The site on this DUF739 family protein from Catenibacterium sp. posed a mixed chemical problem. Its helices, strands and loops placed greasy side chains beside acidic groups and polar backbone, so a binder had to cover the former without stripping the latter of water and leaving them unpaired.

Target sequence: MNEEISFDYSSLRGKIIEQFGTIKNFSEKWGHSYNTVSRKLNNKVSFSLQDIKETSKLLNIEPDEVPKYFFNLKVYKNKL

Starting design, a helical minibinder of 85 residues: EEEEEEIDEEEVDEEFERVIRRIGDISRELVEWLRRLKRAVLRFLRRVRRGNRRVRRLFRRLLRRLYRELRELADEQVERAREAQ

This is the structural model for those sequences.
């Protein structure tokens, strides 16, 4: 079976809404279409390291917090 | 249960430092960002190491993708520096 990595972007989405109000506003500031950003947030396309660096700057996310926002592995809730 | 899924901190360090050396003086800002990211990843790894086998396997796949992305980032930096000359 192909083991696809899937991330829980709940914290990232919350950060985006807090600072930009909507995903659309964030996408415009970042310079990407809403569709592109939505696909990344829905695990259809990954965030590259360049993407992570750029979006972290826009959102004031320090490198220390990157795993919290971008590498939160999506596993069954009973894992917690 | 499989030892290789316990994740080798030395491997993470080596992969990051190899890329950092390639970038070097091209971008001191990026190098510092990557060093901080390395520390965050290692801290995250220590938490993951206590997880079940499925969690450790997924993190290993994440690391493989991260290593690829690190190399691509270094390639882009070297290419940009060469084009600027």

All structures were computed, and every outcome reflects a prediction about the interface rather than a measured affinity. Each candidate was made from, and compared with, the best design so far, called the parent. Replacements were always in the binder, whose second and third helices faced the site.

## Candidate 1

Val41 to Ala was paired with Leu58 to Gln. Val41 had no steady contact, and Leu58 only grazed target Ile5 and Leu73. Relative to the parent, predicted binding deteriorated. Ala41 and Gln58 touched the target much as their predecessors had, so the contacts did not explain the loss.

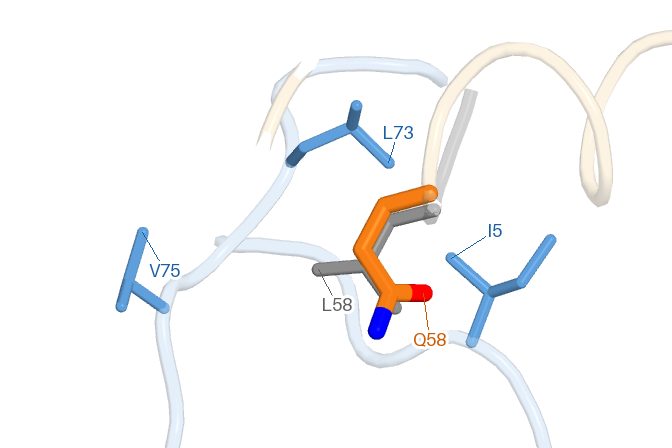
Leu58 to Gln near target Ile5, Leu73 and Val75, with the old side chain gray, the new one orange and target residues blue. The close-ups each come from a single predicted structure, whose polar contacts are dashed; only those that persist from model to model count as bonds in the text.

## Candidate 2

Arg54 to Met came with Glu69 to Val. Arg54 brushed target Tyr76, while Glu69 rested against target Ser48 and Leu49. With these changes, recognition of the target was expected to deteriorate sharply. The model could not place the binder reliably. Losing the better-connected Glu69 was the likelier cause, although it was not tested alone.

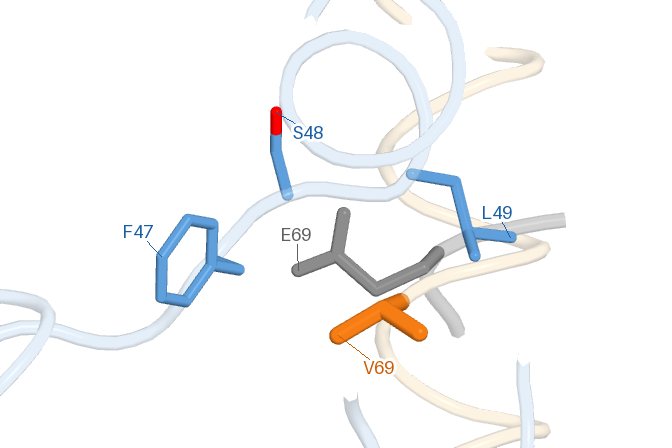
Glu69 to Val beside target Phe47, Ser48 and Leu49.

## Candidate 3

The replacements were Arg43 to Gln, Arg61 to Glu, Glu69 to Tyr and Leu70 to Val. The arginines hydrogen-bonded to the target backbone, Arg43 at Asp64 and Arg61 at Glu3. Glu69 lay against target Ser48 and Leu49, and Leu70 against Leu49. The predicted binding outlook was strongly negative. No dependable pose emerged, and with so many contacts disturbed, no single replacement could be blamed.

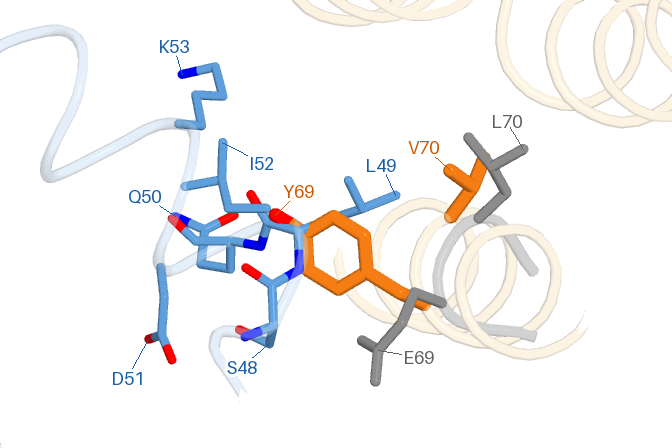
Glu69 to Tyr and Leu70 to Val, laid onto the parent's pose near target Ser48, Leu49 and Gln50.

## Candidate 4

Arg36 to Thr accompanied Ala40 to Asp. Arg36 formed salt bridges with target Glu62 and Asp64, and Ala40 sat against target Asp64 and Pro67. The variant's computed affinity appeared far lower than the parent's. Its position on the target was uncertain. Removing a positive charge and adding a negative one beside an acidic patch probably turned attraction into repulsion.

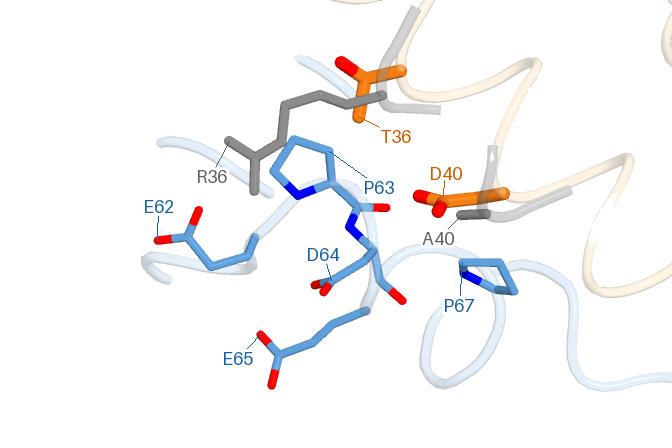
Arg36 to Thr and Ala40 to Asp facing target Glu62, Asp64 and Pro67.

## Candidate 5

Arg43 to Val and Arg61 to Trp altered the residues bonded to the backbone of target Asp64 and Glu3, respectively. Predicted affinity fell. Val43 made no steady contact, while Trp61 touched target Ile5, as binder Leu58 now did. This packing apparently did not make up for the arginines, whose charge may have suited their acidic neighbors.

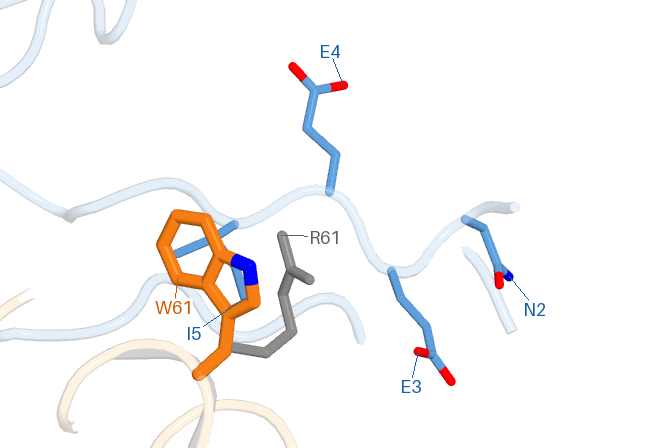
Arg61 to Trp beside target Glu3, Glu4 and Ile5.

## Candidate 6

Leu37 to Trp was combined with Arg61 to Glu. Leu37 nestled against target Val66, and Arg61 reached target Glu3 and Ile5. Against the parent, modelled binding deteriorated severely. No convincing complex formed in the prediction. Tryptophan may have been too large for the space by Val66, and Glu61 may have been repelled by Glu3.

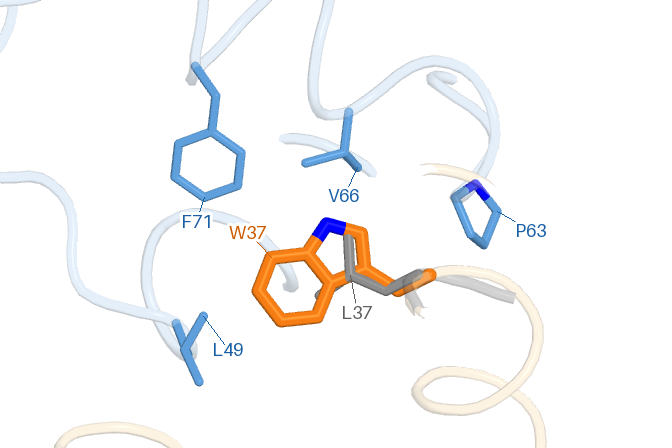
Leu37 to Trp among target Leu49, Pro63, Val66 and Phe71.

## Candidate 7

This candidate carried Leu30 to Ala, Arg43 to Leu, Arg65 to Tyr and Leu66 to Met. The old residues had contacted target Lys53, Asp64, Ile5 and Leu49, in that order. Recognition was predicted to worsen. Tyr65 kept Ile5 and added target Ser46 and a hydrogen bond to the Phe47 backbone. However, Ala30 scarcely reached Lys53, Leu43 lost its contact, and Met66 left Leu49 for target Phe71. The losses presumably outweighed the gains.

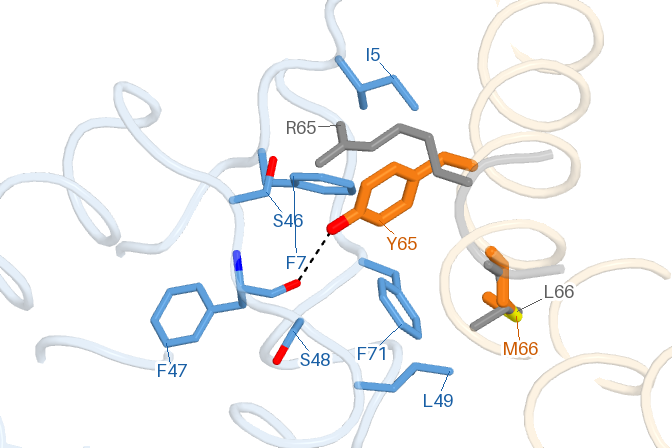
Arg65 to Tyr and Leu66 to Met near target Ile5, Ser46, Phe47, Leu49 and Phe71.

## Candidate 8

Arg65 to Glu went with Leu73 to Met. Arg65 lay on target Ile5, and binder Leu73 only skimmed target Leu49 and Gln50. The computed binding outlook was roughly neutral, and the parent was kept. Met73 settled against Leu49, while Glu65 had no steady partner, so a gain and a loss may have cancelled.

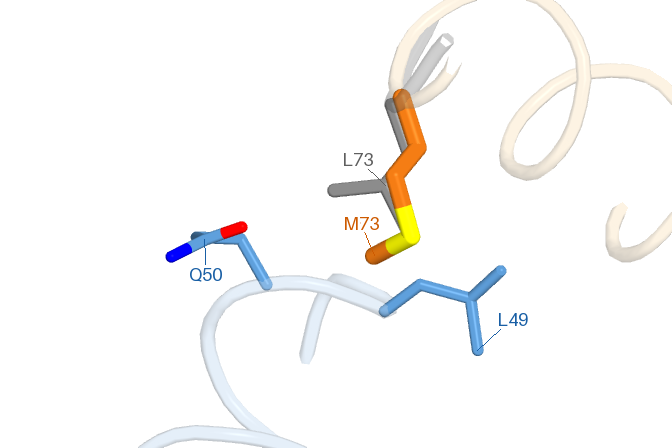
Binder Leu73 to Met beside target Leu49 and Gln50.

## Candidate 9

The replacements were Arg43 to Pro, Phe59 to Val, Arg65 to Ala and Leu73 to Ile. The old residues had touched target Asp64, Leu73, Ile5 and, faintly, Leu49 and Gln50, respectively. Predicted affinity seemed about the same as the parent's, which stayed in place. Pro43 and Ala65 lost their contacts and Val59 nearly did, but Ile73 met Leu49, and binder Val55 and Leu58 closed on Ile5. Repacking may have compensated. Evidently neither Arg43's hydrogen bond nor Arg61's, which also vanished, was indispensable.

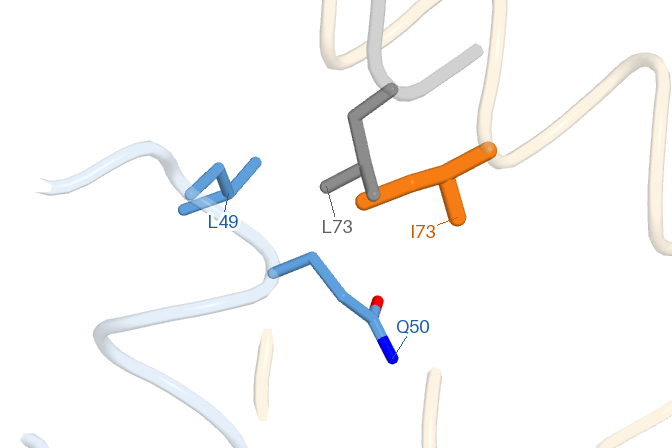
Binder Leu73 to Ile beside target Leu49 and Gln50.

## Candidate 10

Phe44 to His was paired with Arg65 to Gln. Phe44 covered target Pro67 and Phe71, and Arg65 touched target Ile5. Modelled affinity stayed about where it was, so the parent remained. His44 kept Pro67 and hydrogen-bonded to the Phe71 backbone, which a phenyl ring cannot do. Gln65 and binder Arg61 both loosened from Ile5, perhaps offsetting that bond.

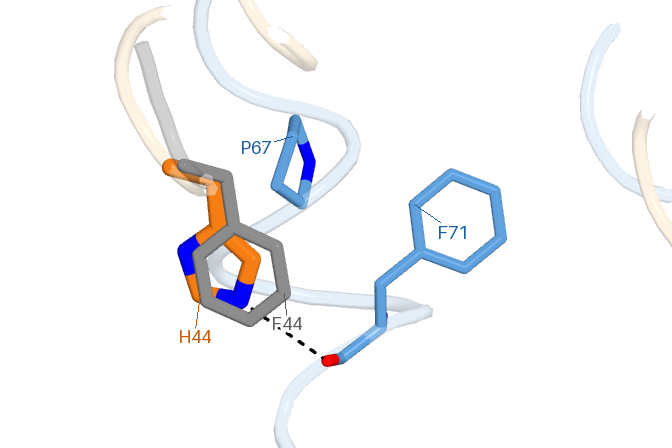
Phe44 to His against target Pro67 and Phe71.

## Candidate 11

Phe44 to His was now joined by Leu73 to Met. Phe44 lay on target Pro67 and Phe71, and binder Leu73 was at the fringe of target Leu49 and Gln50. Relative to the parent, predicted binding improved, and this candidate became the parent. His44 again bonded to the Phe71 backbone, and Met73 packed against Leu49. Each had appeared in a neutral candidate that also replaced Arg65, so the gain may have come from combining them or from sparing the arginine.

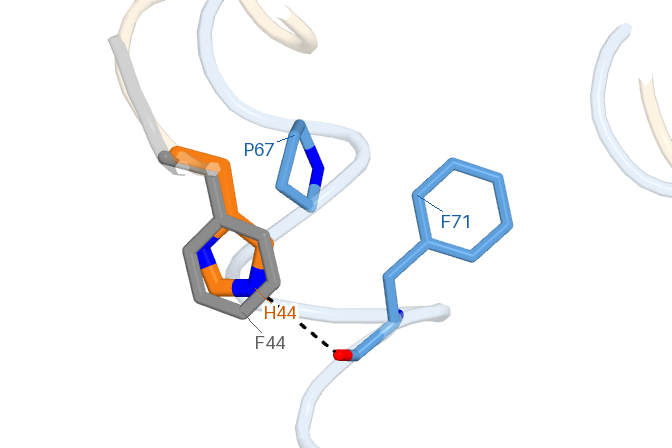
Phe44 to His beside target Pro67 and Phe71.

## Candidate 12

Phe59 to Met came with Leu70 to Trp. Phe59 rested on target Leu73, and Leu70 on target Leu49. With both made, recognition was expected to deteriorate. Met59 only grazed its partner. Trp70 still touched Leu49, but binder Leu66 shifted from there to target Phe71, suggesting that the large ring had crowded its neighbor.

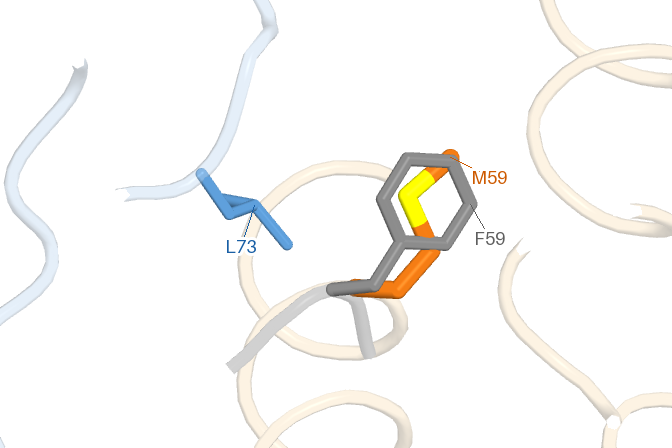
Phe59 to Met beside target Leu73.

## Candidate 13

This candidate combined Arg36 to Ser, Ala40 to Gln, Arg65 to Lys and Glu69 to Arg. Arg36 paired with target Glu62 and Asp64, Ala40 met target Asp64 and Pro67, and Arg65 made only glancing contacts. In this parent, Glu69 hydrogen-bonded to the backbone of target Leu49. The predicted binding outlook was very poor. The binder found no trustworthy placement. Likely causes included the lost salt bridges, crowding at position 40, and arginine's inability to accept a backbone hydrogen bond.

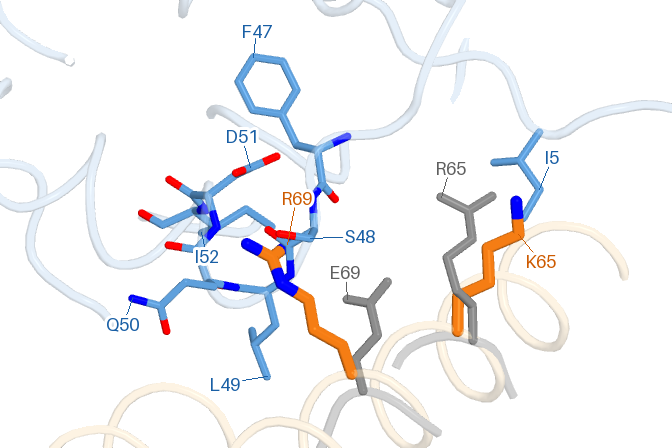
Glu69 to Arg and Arg65 to Lys, laid onto the parent's pose near target Ile5, Phe47, Ser48 and Leu49.

## Candidate 14

The replacements were Leu58 to Val, Leu62 to Lys, Arg65 to Gln and Glu69 to Asp. Leu58 touched target Leu73, Leu62 lay on target Phe7 and Phe71, Arg65 skimmed target Ile5, Phe7 and Ser46, and Glu69 bonded to the target Leu49 backbone. Computed affinity appeared higher than the parent's, and all four were carried forward in a new parent.

Val58 packed against Ile5. Lys62 kept the aromatic contacts, presumably through its hydrocarbon stem, and hydrogen-bonded to the target Phe47 backbone. Gln65 bonded to Ser46, and Asp69 preserved the bond to Leu49. Adding polar partners without sacrificing packing probably helped, though no replacement could be credited alone.

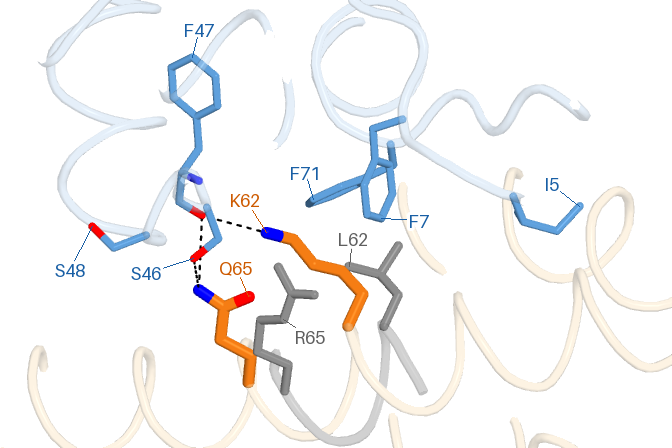
Leu62 to Lys and Arg65 to Gln near target Phe7, Ser46, Phe47 and Phe71.

## Candidate 15

Arg43 to Lys accompanied Phe59 to Met. Arg43 now only brushed target Asp64, while Phe59 contacted target Phe71 and Leu73. Predicted affinity held roughly steady, and the parent was retained. Lys43 had no lasting contact, but Met59 kept both partners. Methionine thus seemed an adequate substitute here, pointing to Trp70 as the likelier trouble in candidate 12, though the parents differed.

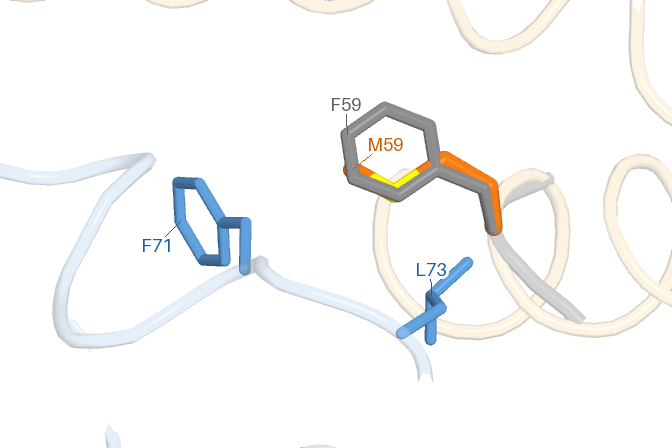
Phe59 to Met against target Phe71 and Leu73.

## Candidate 16

Leu66 to Asn was paired with Asp69 to Phe. Both old residues packed against target Leu49, and Asp69 also touched target Ser48 and bonded to the Leu49 backbone. Relative to the parent, modelled binding deteriorated greatly. Phe69 spread over target Ser46, Ser48 and Leu49 but could not form that bond, while Asn66 and binder Trp33 drew away from Leu49. The swap probably put polar and nonpolar groups where each suited the target least.

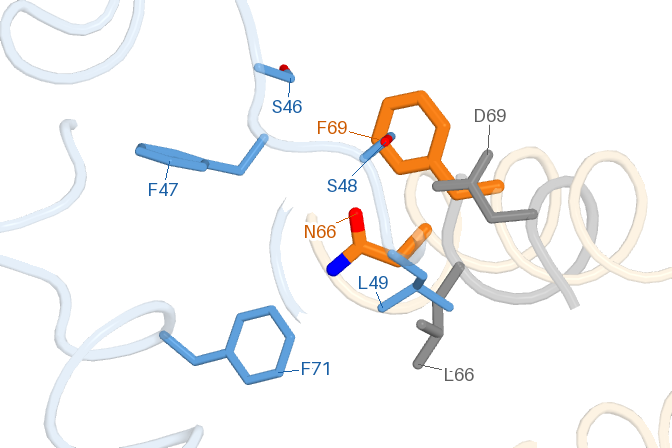
Asp69 to Phe and Leu66 to Asn near target Ser46, Ser48, Leu49 and Phe71.

## Candidate 17

Leu37 to Glu came with Phe59 to Leu. Leu37 sat on target Val66, and Phe59 on target Phe71 and Leu73. Recognition was predicted to deteriorate drastically. The model gave no reliable arrangement. Since valine and methionine at position 59 had appeared in neutral candidates, suspicion fell on Glu37, which would place a charge against Val66 and near the acidic patch.

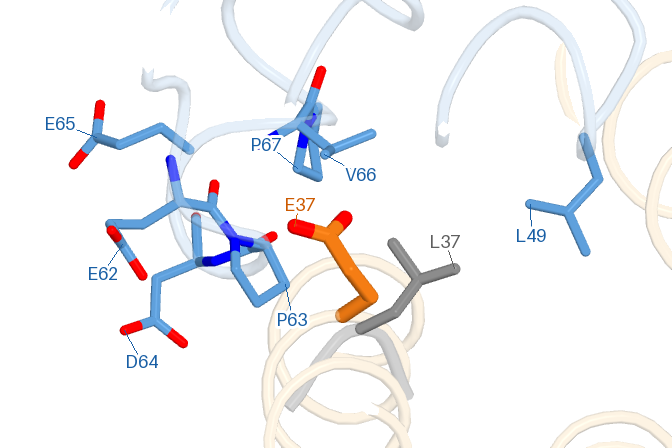
Leu37 to Glu, laid onto the parent's pose near target Glu62, Asp64 and Val66.

## The final design

Candidate 14 was the best overall, with a confidently predicted interface and better computed binding than the start. It carried His44, Val58, Lys62, Gln65, Asp69 and Met73.

Final sequence: EEEEEEIDEEEVDEEFERVIRRIGDISRELVEWLRRLKRAVLRHLRRVRRGNRRVRRVFRRKLRQLYRDLREMADEQVERAREAQ

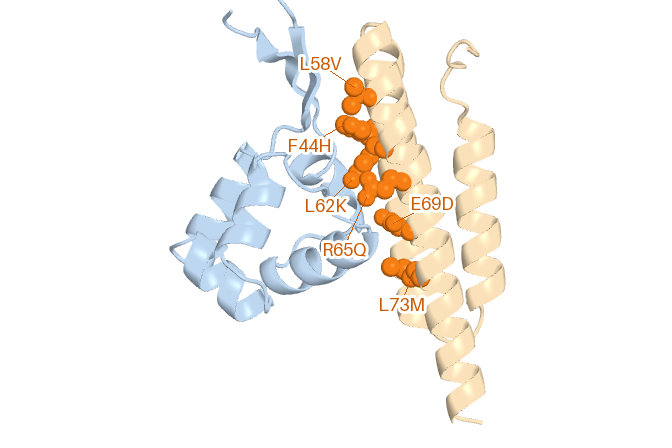
The final complex, with the target pale blue, the binder pale orange and side chains that differ from the start as orange spheres.

## What the target wanted

Because replacements came in groups, these preferences were inferences. On the binder's second helix, the predictions favored Arg36 opposite target Glu62 and Asp64, a small Ala40, and a medium-sized nonpolar Leu37 on target Val66. Binder Leu30 and Trp33 covered target Lys53. On the third helix, they favored nonpolar side chains at 66, 70 and 73 around target Leu49, at 55 and 58 by target Ile5, and at 59 by target Phe71 and Leu73.

They also favored polar groups with a definite partner: binder His44, Lys62 and Asp69 bonded to the backbone of target Phe71, Phe47 and Leu49, respectively, and Gln65 to target Ser46. Binder positions 43 and 65 tolerated varied side chains.

The predictions argued against losing Arg36, placing acids at 37, 40 or 61, putting tryptophan at 37 or 70, and making 66 polar. At position 69, every candidate that gave up the acidic side chain had far worse predicted binding.